# Substitutions in a nanobody against Colwelliaceae calpastatin

The site on this Colwelliaceae calpastatin sets isoleucine and aromatic rings among charged and polar groups, spread over helices and loops. A binder must cover the nonpolar surface while finding partners for the polar atoms it buries.

The target, possibly a single domain of the protein: MPLLKFIRAQDKCWQRVCCELSAGKKQSHWIWYVFPQIAGLGHSINAEHYAIESAKQAEDYYKNPKLRLRLKAATEKVLNHQDKSLHDIMGHPDDLKFISSMTLFYLVSQEDIFKQALDTFNHGEYCHETERFLA

The starting nanobody: DVQLVESGGGVVQPGGSLRLSCVASGYTVSLLNMGWYRQAPGKEREKVAHILRDGDTNYADSAKGRFTISRDESKNTVYLQMNSLRPEDTAAYYCRAEDDSDPFDYWGQGTLVTVSS

Co-folded model of the target and the binder:
């Protein structure tokens, strides 16, 4: 699985991503490679390029120490703003993409932080389309 | 708004080559994600290849090793070089552009490629 594309994209903008998330407002365009989503949901060129195509690919993503650390750190920064709606943090449709990503990585990793994000921002509900594409 | 005009389609024998061109206006191609898609009669449109603004490319399995996407910034043009063409490559080919910051996709009108056996 070509994980390098995620690391390269993140390396170009990681400090910006962290600054925006710490401030509680996403302002630039990085959702696809910071919060990756299962294939089939998005149809933009970026969405197709960074799509996670299977549970196995999501597992491989999460096994990479740099990608795992960054995903958890970014998720934690979003959770630090739980006094805001996800829409206020991310905007539409990136709020939905975040939920899809949290669903994906909770289902393949069982890490509590992703479930906490779903509980906080989506009433404990999964992205149902993500569940469907992983089945 | 971005305007896309494809050209270079035609009729070719199996094993032959064609180069498709997509000329953009209204925006610089190096600032866009660009792609080629195709649709055969009675089938859904499918990706053939794309090139991101940073130069990363991706190819459908059916295109790998035979097709090359590239761009020429001086001509504001994206190309699809198609080699070793097969009858199953027969389709209308569409150029697509997107801006990372723009919620709208841009599509050309298409150019027809026919590979006759």
């Amino acid at each position: 699985m070509p994980l390098l594309k995620f690391i390269r994209a993140q390396d170009k903008c990681w400090q910006r991503v962290c600054c925006e998330l710490s401030a509680g407002k996403k302002q630039s365009h990085w959702i696809w490679y910071v919060f990756p989503q299962i294939a089939g949901l998005g149809h933009s060129i970026n969405a197709e390029h960074y799509a996670i195509e299977s549970a196995k690919q999501a597992e491989d993503y999460y096994k990479n120490p740099k990608l795992r650390l960054r995903l958890k750190a970014a998720t934690e920064k979003v959770l630090n703003h739980q006094d805001k709606s996800l829409h206020d943090i991310m905007g539409h449709p990136d709020d939905l993409k975040f939920i899809s990503s949290m669903t994906l990585f909770y289902l393949v990793s069982q890490e509590d932080i992703f479930k906490q994000a779903l509980d906080t921002f989506n009433h404990g509900e999964y992205c149902h389309e993500t569940e469907r594409f992983l089945a | 708004d971005v305007q896309l005009v494809e050209s270079g389609g035609g009729v070719v024998q199996p094993g032959g080559s064609l180069r498709l061109s997509c000329v953009a206006s209204g925006y610089t191609v190096s600032l866009l994600n660009m792609g080629w898609y195709r649709q055969a009669p009675g089938k859904e449109r499918e990706k053939v290849a794309h090139i991101l603004r940073d130069g990363d490319t991706n190819y459908a399995d059916s295109a790998k090793g035979r097709f090359t996407i590239s761009r020429d910034e001086s001509k504001n043009t994206v190309y699809l070089q198609m080699n070793s063409l097969r009858p199953e490559d027969t389709a209308a080919y569409y150029c697509r552009a997107e801006d990372d910051s723009d919620p709208f996709d841009y599509w050309g009108q298409g150019t027809l490629v026919t590979v006759s056996s």

Numbering runs sequentially along each chain, without an antibody scheme. All structures and changes in binding described here were computed, and none was measured. Each variant was built on the best design so far, called the template, and compared with it.

## P103S

Predicted affinity rose with P103S, which became the template. Neither proline nor serine at this CDR3 position touched the target consistently, and the binder's Glu98 lost a hydrogen bond to the backbone of target Asn46. The contacts do not explain the gain, though removing proline may have relaxed the loop.

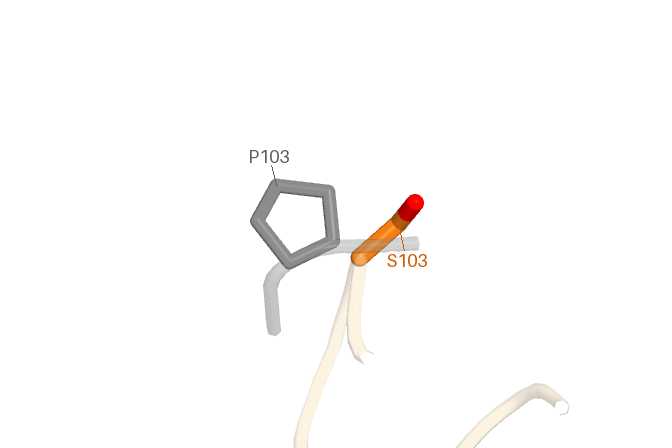
P103S, with no target residue near enough to draw; close-ups show old side chains in gray, new ones in orange and target residues in blue. In every panel, a dashed line is a polar contact in that particular model; the text counts only contacts that most of the models share.

## D100E

D100E left the prediction essentially unchanged and was not kept. In CDR3, Asp100 had hydrogen-bonded to target Asn46 through both backbone and side chain. The longer glutamate kept only the backbone bond, suggesting that the side-chain bond contributed little.

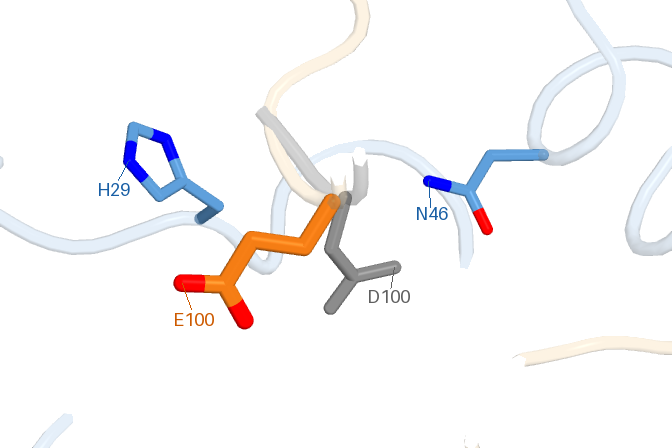
D100E beside target His29 and Asn46.

## N33V + L52R

With N33V + L52R, predicted affinity fell sharply. In the template, Asn33 of CDR1 lay against target Ile45 and hydrogen-bonded to Asn46, while Leu52 of CDR2 rested on target His49 and Tyr50. The variant could not be placed reliably. Valine cannot make that side-chain bond and arginine brings charge to the rings, so either could have been responsible.

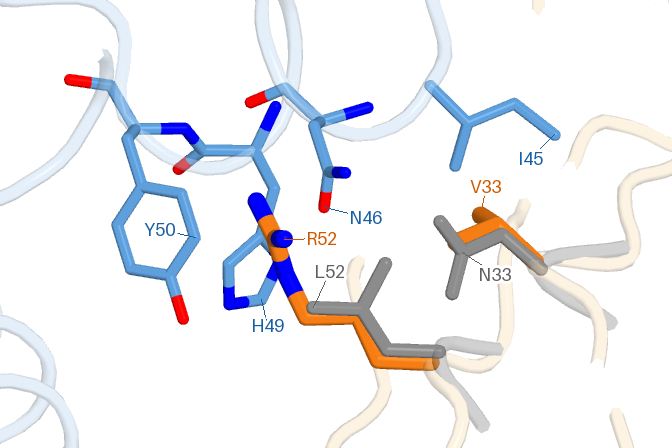
N33V + L52R laid onto the template's pose, with target Ile45, Asn46, His49 and Tyr50.

## R96Y

R96Y came out behind in the prediction. Tyrosine preserved this CDR3 position's contact with target Ile45 but lost arginine's hydrogen bond to the His43 backbone. The binder's framework Tyr37 also lost its bond to target Glu48, and its CDR2 His50 let go of His49, which bonded to binder Asp56 and Asn58 instead. Arginine's long reach to a backbone carbonyl probably helped seat the binder.

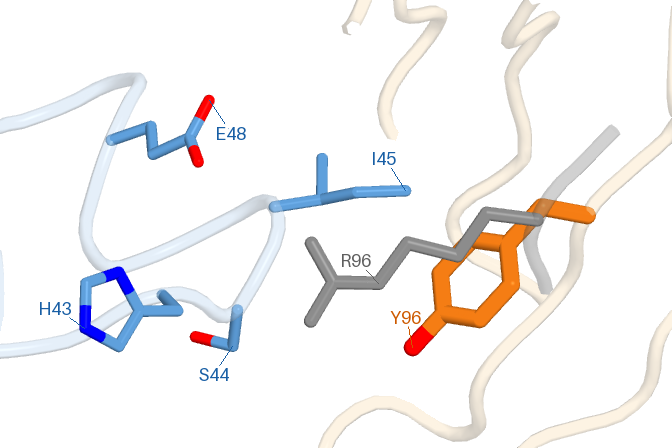
R96Y with target His43, Ser44, Ile45 and Glu48.

## R96I + D100E

The prediction ranked R96I + D100E lower. Isoleucine only grazed target Ile45 and made no bond to His43, while Glu100 again kept just the backbone bond to Asn46. Since D100E alone had been neutral, losing arginine was the likelier cause.

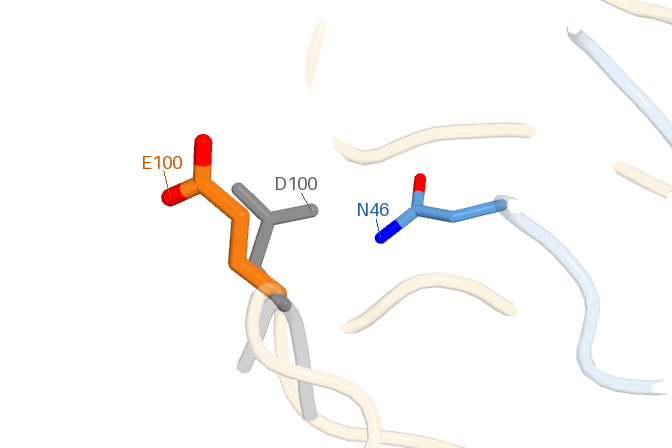
D100E from this variant, beside target Asn46.

## D54N + E98Q + D100E

D54N + E98Q + D100E came out ahead in the prediction and became the template. In CDR2, Asn54 gave up aspartate's salt bridge to target Lys12 and merely brushed Tyr50, while neighboring Asp56 gained contact with target His49. In CDR3, Gln98 lay against target Ser44 and Ile45 and bonded to the Ile45 backbone, as glutamate had. Glu100 retained its backbone bond to Asn46. A neutral amide may be cheaper to bury than a carboxylate, but no substitution could be credited individually.

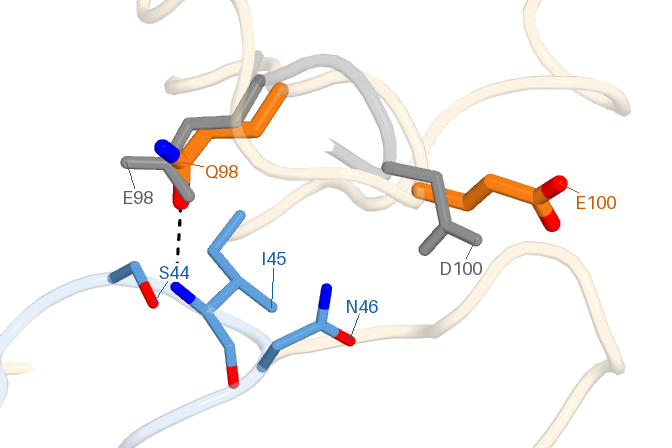
E98Q and D100E with target Ser44, Ile45 and Asn46.

## N33Q + R96F + D102N

Predicted affinity dropped steeply for N33Q + R96F + D102N. Gln33 reproduced asparagine's contacts, but Phe96 lacked the bond to target His43. The template's Asp102, in CDR3, had hydrogen-bonded to target Trp32, Ser44 and Asn46, whereas asparagine held only Ser44. Binder Tyr37 and His50 lost their hydrogen bonds too, echoing R96Y.

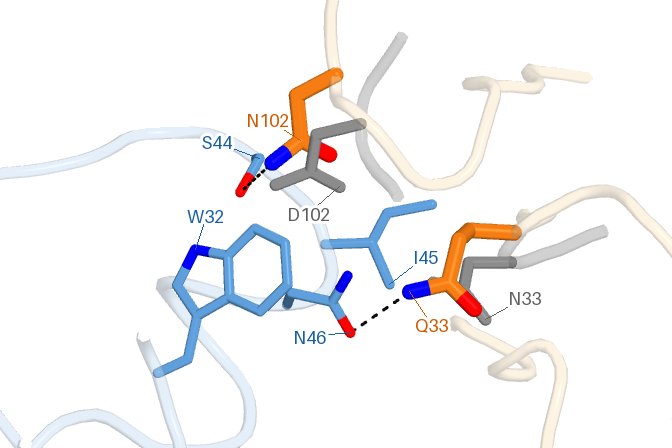
N33Q and D102N with target Trp32, Ser44, Ile45 and Asn46.

## L52G

L52G ranked far lower in the prediction. Glycine removed the side chain that had covered target His49 and Tyr50, and no dependable binding arrangement emerged. As a lone substitution, it pointed to leucine's nonpolar bulk as a main support of the interface.

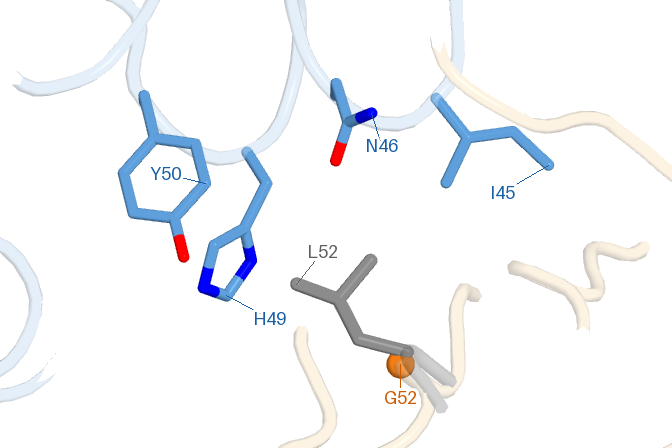
L52G laid onto the template's pose, with target Ile45, Asn46, His49 and Tyr50.

## R53I + S101G

R53I + S101G raised predicted affinity, and both were carried into the template. Position 53 in CDR2 had no lasting target contact before or after. In CDR3, Ser101 had rested on target His29, while glycine only skimmed His29 and Trp32. Binder Asp56 gained a hydrogen bond to target His49. That bond or a more pliable loop may have helped, but the substitutions were not separated.

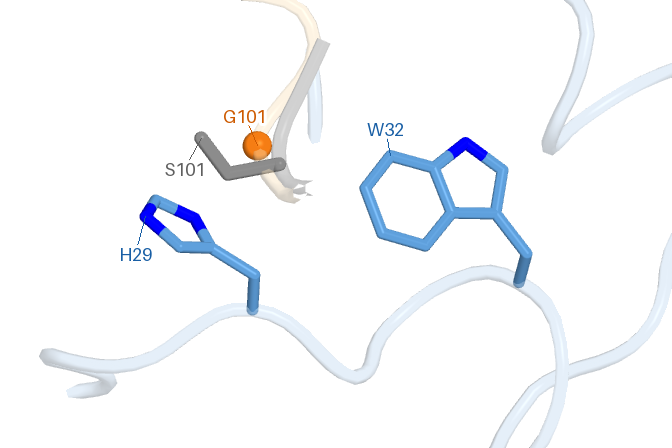
S101G beside target His29 and Trp32.

## L52F + N58V + R96Y

L52F + N58V + R96Y finished far behind in the prediction. Phe52 lay on target Ile45 and His49, abandoning Tyr50. Val58 in CDR2, like the asparagine before it, hardly reached His49. Tyr96 again missed the His43 backbone, and binder Tyr37 and His50 lost their hydrogen bonds. New contacts between binder Asn54 and target Lys12 evidently did not compensate.

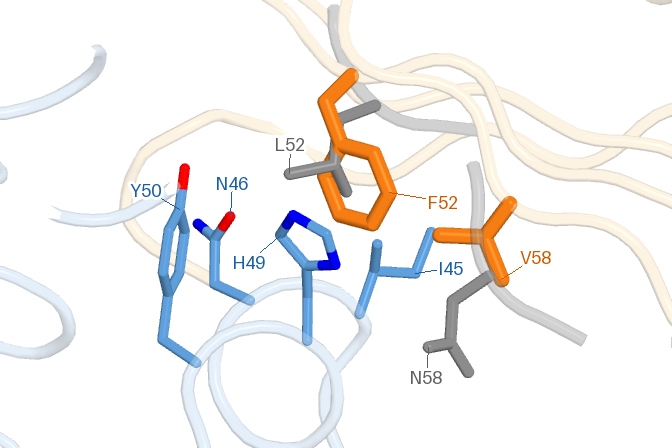
L52F and N58V with target Ile45, Asn46, His49 and Tyr50.

## N33R + L52F + N54P

A large fall in predicted affinity followed N33R + L52F + N54P. Arg33 kept the contacts with target Ile45 and Asn46. Phe52 again left Tyr50, and Pro54 lay against target Ala9 and Tyr33, away from Lys12 and Tyr50. Binder Tyr37 and His50 lost their bonds even with Arg96 present, suggesting that these substitutions had shifted the binder's seating.

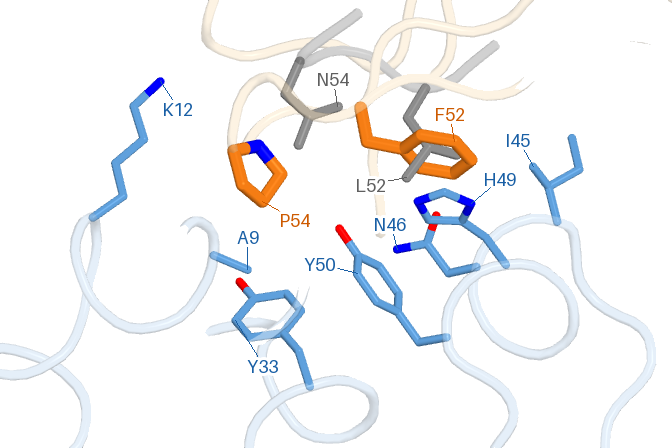
L52F and N54P amid target Ala9, Lys12, Tyr33, Ile45, Asn46, His49 and Tyr50.

## Q98V + E100L + G101H

The prediction placed Q98V + E100L + G101H far below the template. Val98 still touched target Ile45 but lost Ser44 and the bond to the Ile45 backbone. Leu100 lost the backbone bond to target Asn46, which also parted with its bond to binder Asp102. His101 gained a bond to target His29, while binder His50 switched from His49 to Glu48. Nonpolar side chains seemed poorly suited to this polar stretch.

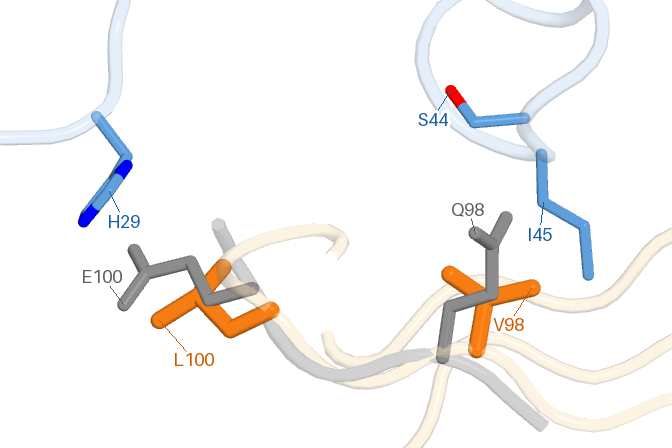
Q98V and E100L with target His29, Ser44 and Ile45.

## H50F + D56L + D102E

H50F + D56L + D102E cut predicted affinity severely. Phe50 kept contact with target Ile45 and Glu48 but lost His49. Leu56 traded the salt bridge with target Arg8 and the bond to His49 for contact with Lys5. Glu102 reached target Lys97 for a new salt bridge, yet both it and Glu100 lost their bonds to Asn46. The new charge pair apparently could not offset these losses.

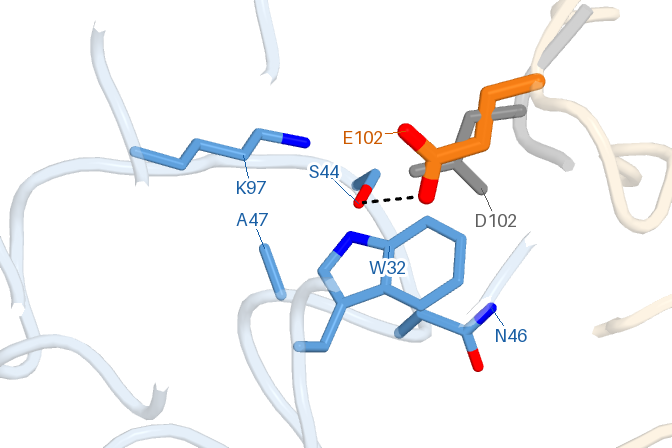
D102E with target Trp32, Ser44, Asn46, Ala47 and Lys97.

## N58D + G101E

Predicted affinity fell with N58D + G101E. Asp58 remained at the fringe of target His49, and Glu101 leaned on His29 more than glycine had. Binder His50 again left His49 to bond with Glu48. That switch, or the added negative charge, may have been the cost.

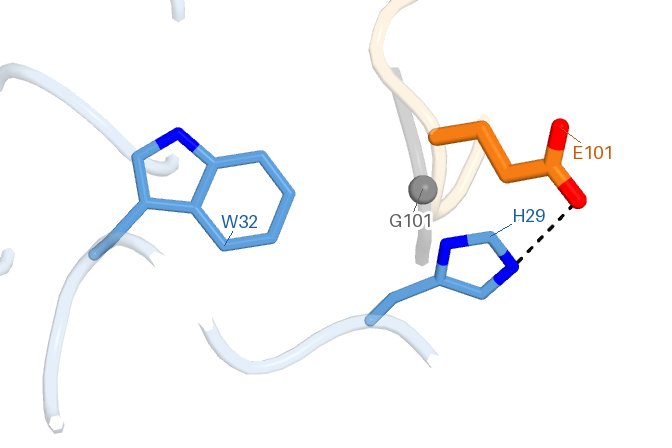
G101E beside target His29 and Trp32.

## L52Q

L52Q came out far behind in the prediction. Glutamine touched target His49 and gained a hydrogen bond to Asn46 but left Tyr50, while binder His50 and Asp56 both lost their bonds to His49. Leucine's shape and nonpolar character probably helped hold that neighboring network together.

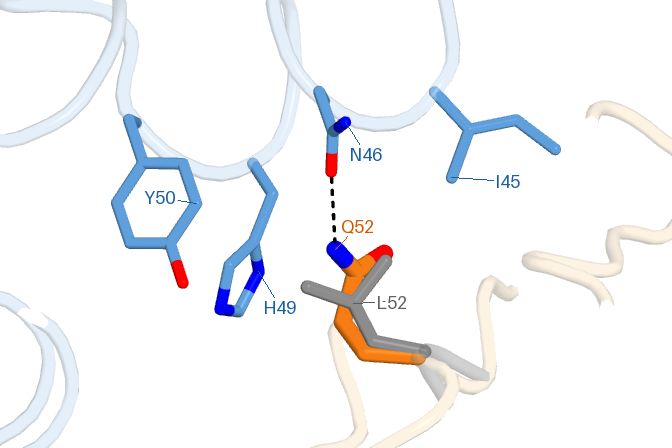
L52Q with target Ile45, Asn46, His49 and Tyr50.

## R96L + D102Q

R96L + D102Q ranked much lower in the prediction. Leu96 touched target Ile45 without bonding to His43. Gln102 kept Trp32 and Ser44 but lost Asn46, and binder Tyr37 and His50 again lost their hydrogen bonds. Both replacements fitted the earlier patterns at these positions, though their shares of the loss remained unknown.

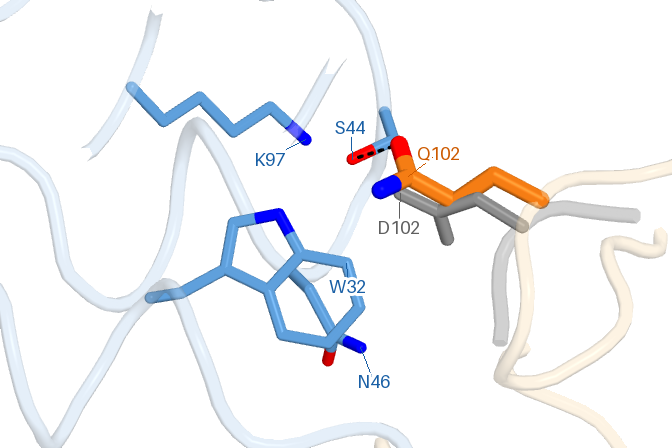
D102Q with target Trp32, Ser44, Asn46 and Lys97.

## The resulting design

The best design carried R53I + D54N + E98Q + D100E + S101G + P103S. It ranked far above the starting nanobody in predicted affinity, with a confidently modelled interface.

Its sequence: DVQLVESGGGVVQPGGSLRLSCVASGYTVSLLNMGWYRQAPGKEREKVAHILINGDTNYADSAKGRFTISRDESKNTVYLQMNSLRPEDTAAYYCRAQDEGDSFDYWGQGTLVTVSS

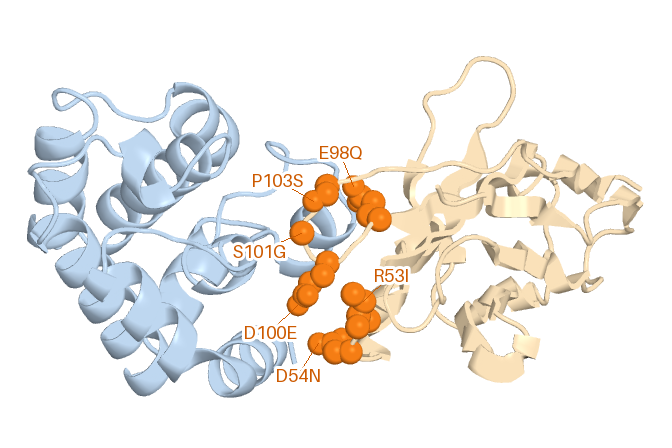
The final complex, with the target pale blue, the binder pale orange and the substituted side chains as orange spheres.

## What the predictions favor

The predictions favored two binder side chains most clearly: a branched, nonpolar Leu52 over target His49 and Tyr50, and a long hydrogen-bond donor, Arg96, reaching past target Ile45 to the His43 backbone. Every variant that replaced either ranked lower.

Around them, the favored design kept a polar network. Binder Asn33 bonded to target Asn46, Tyr37 to Glu48, and His50 and Asp56 to His49, with Asp56 also pairing with Arg8. In CDR3, Gln98 bonded to the target's Ile45 backbone, the Glu100 backbone to Asn46, and the short carboxylate of Asp102 to Ser44 and Asn46. Evidence for these residues came largely from contacts and combined substitutions, so it was less direct.

Gains came with modest changes around this core, and the salt bridge to target Lys12 appeared dispensable. The predictions argued against aromatic or aliphatic residues at binder position 96, against glycine, polar or aromatic residues at 52 and, more tentatively, against bulk at 101. Above all, new contacts did not pay off when the bond between binder His50 and target His49 was lost.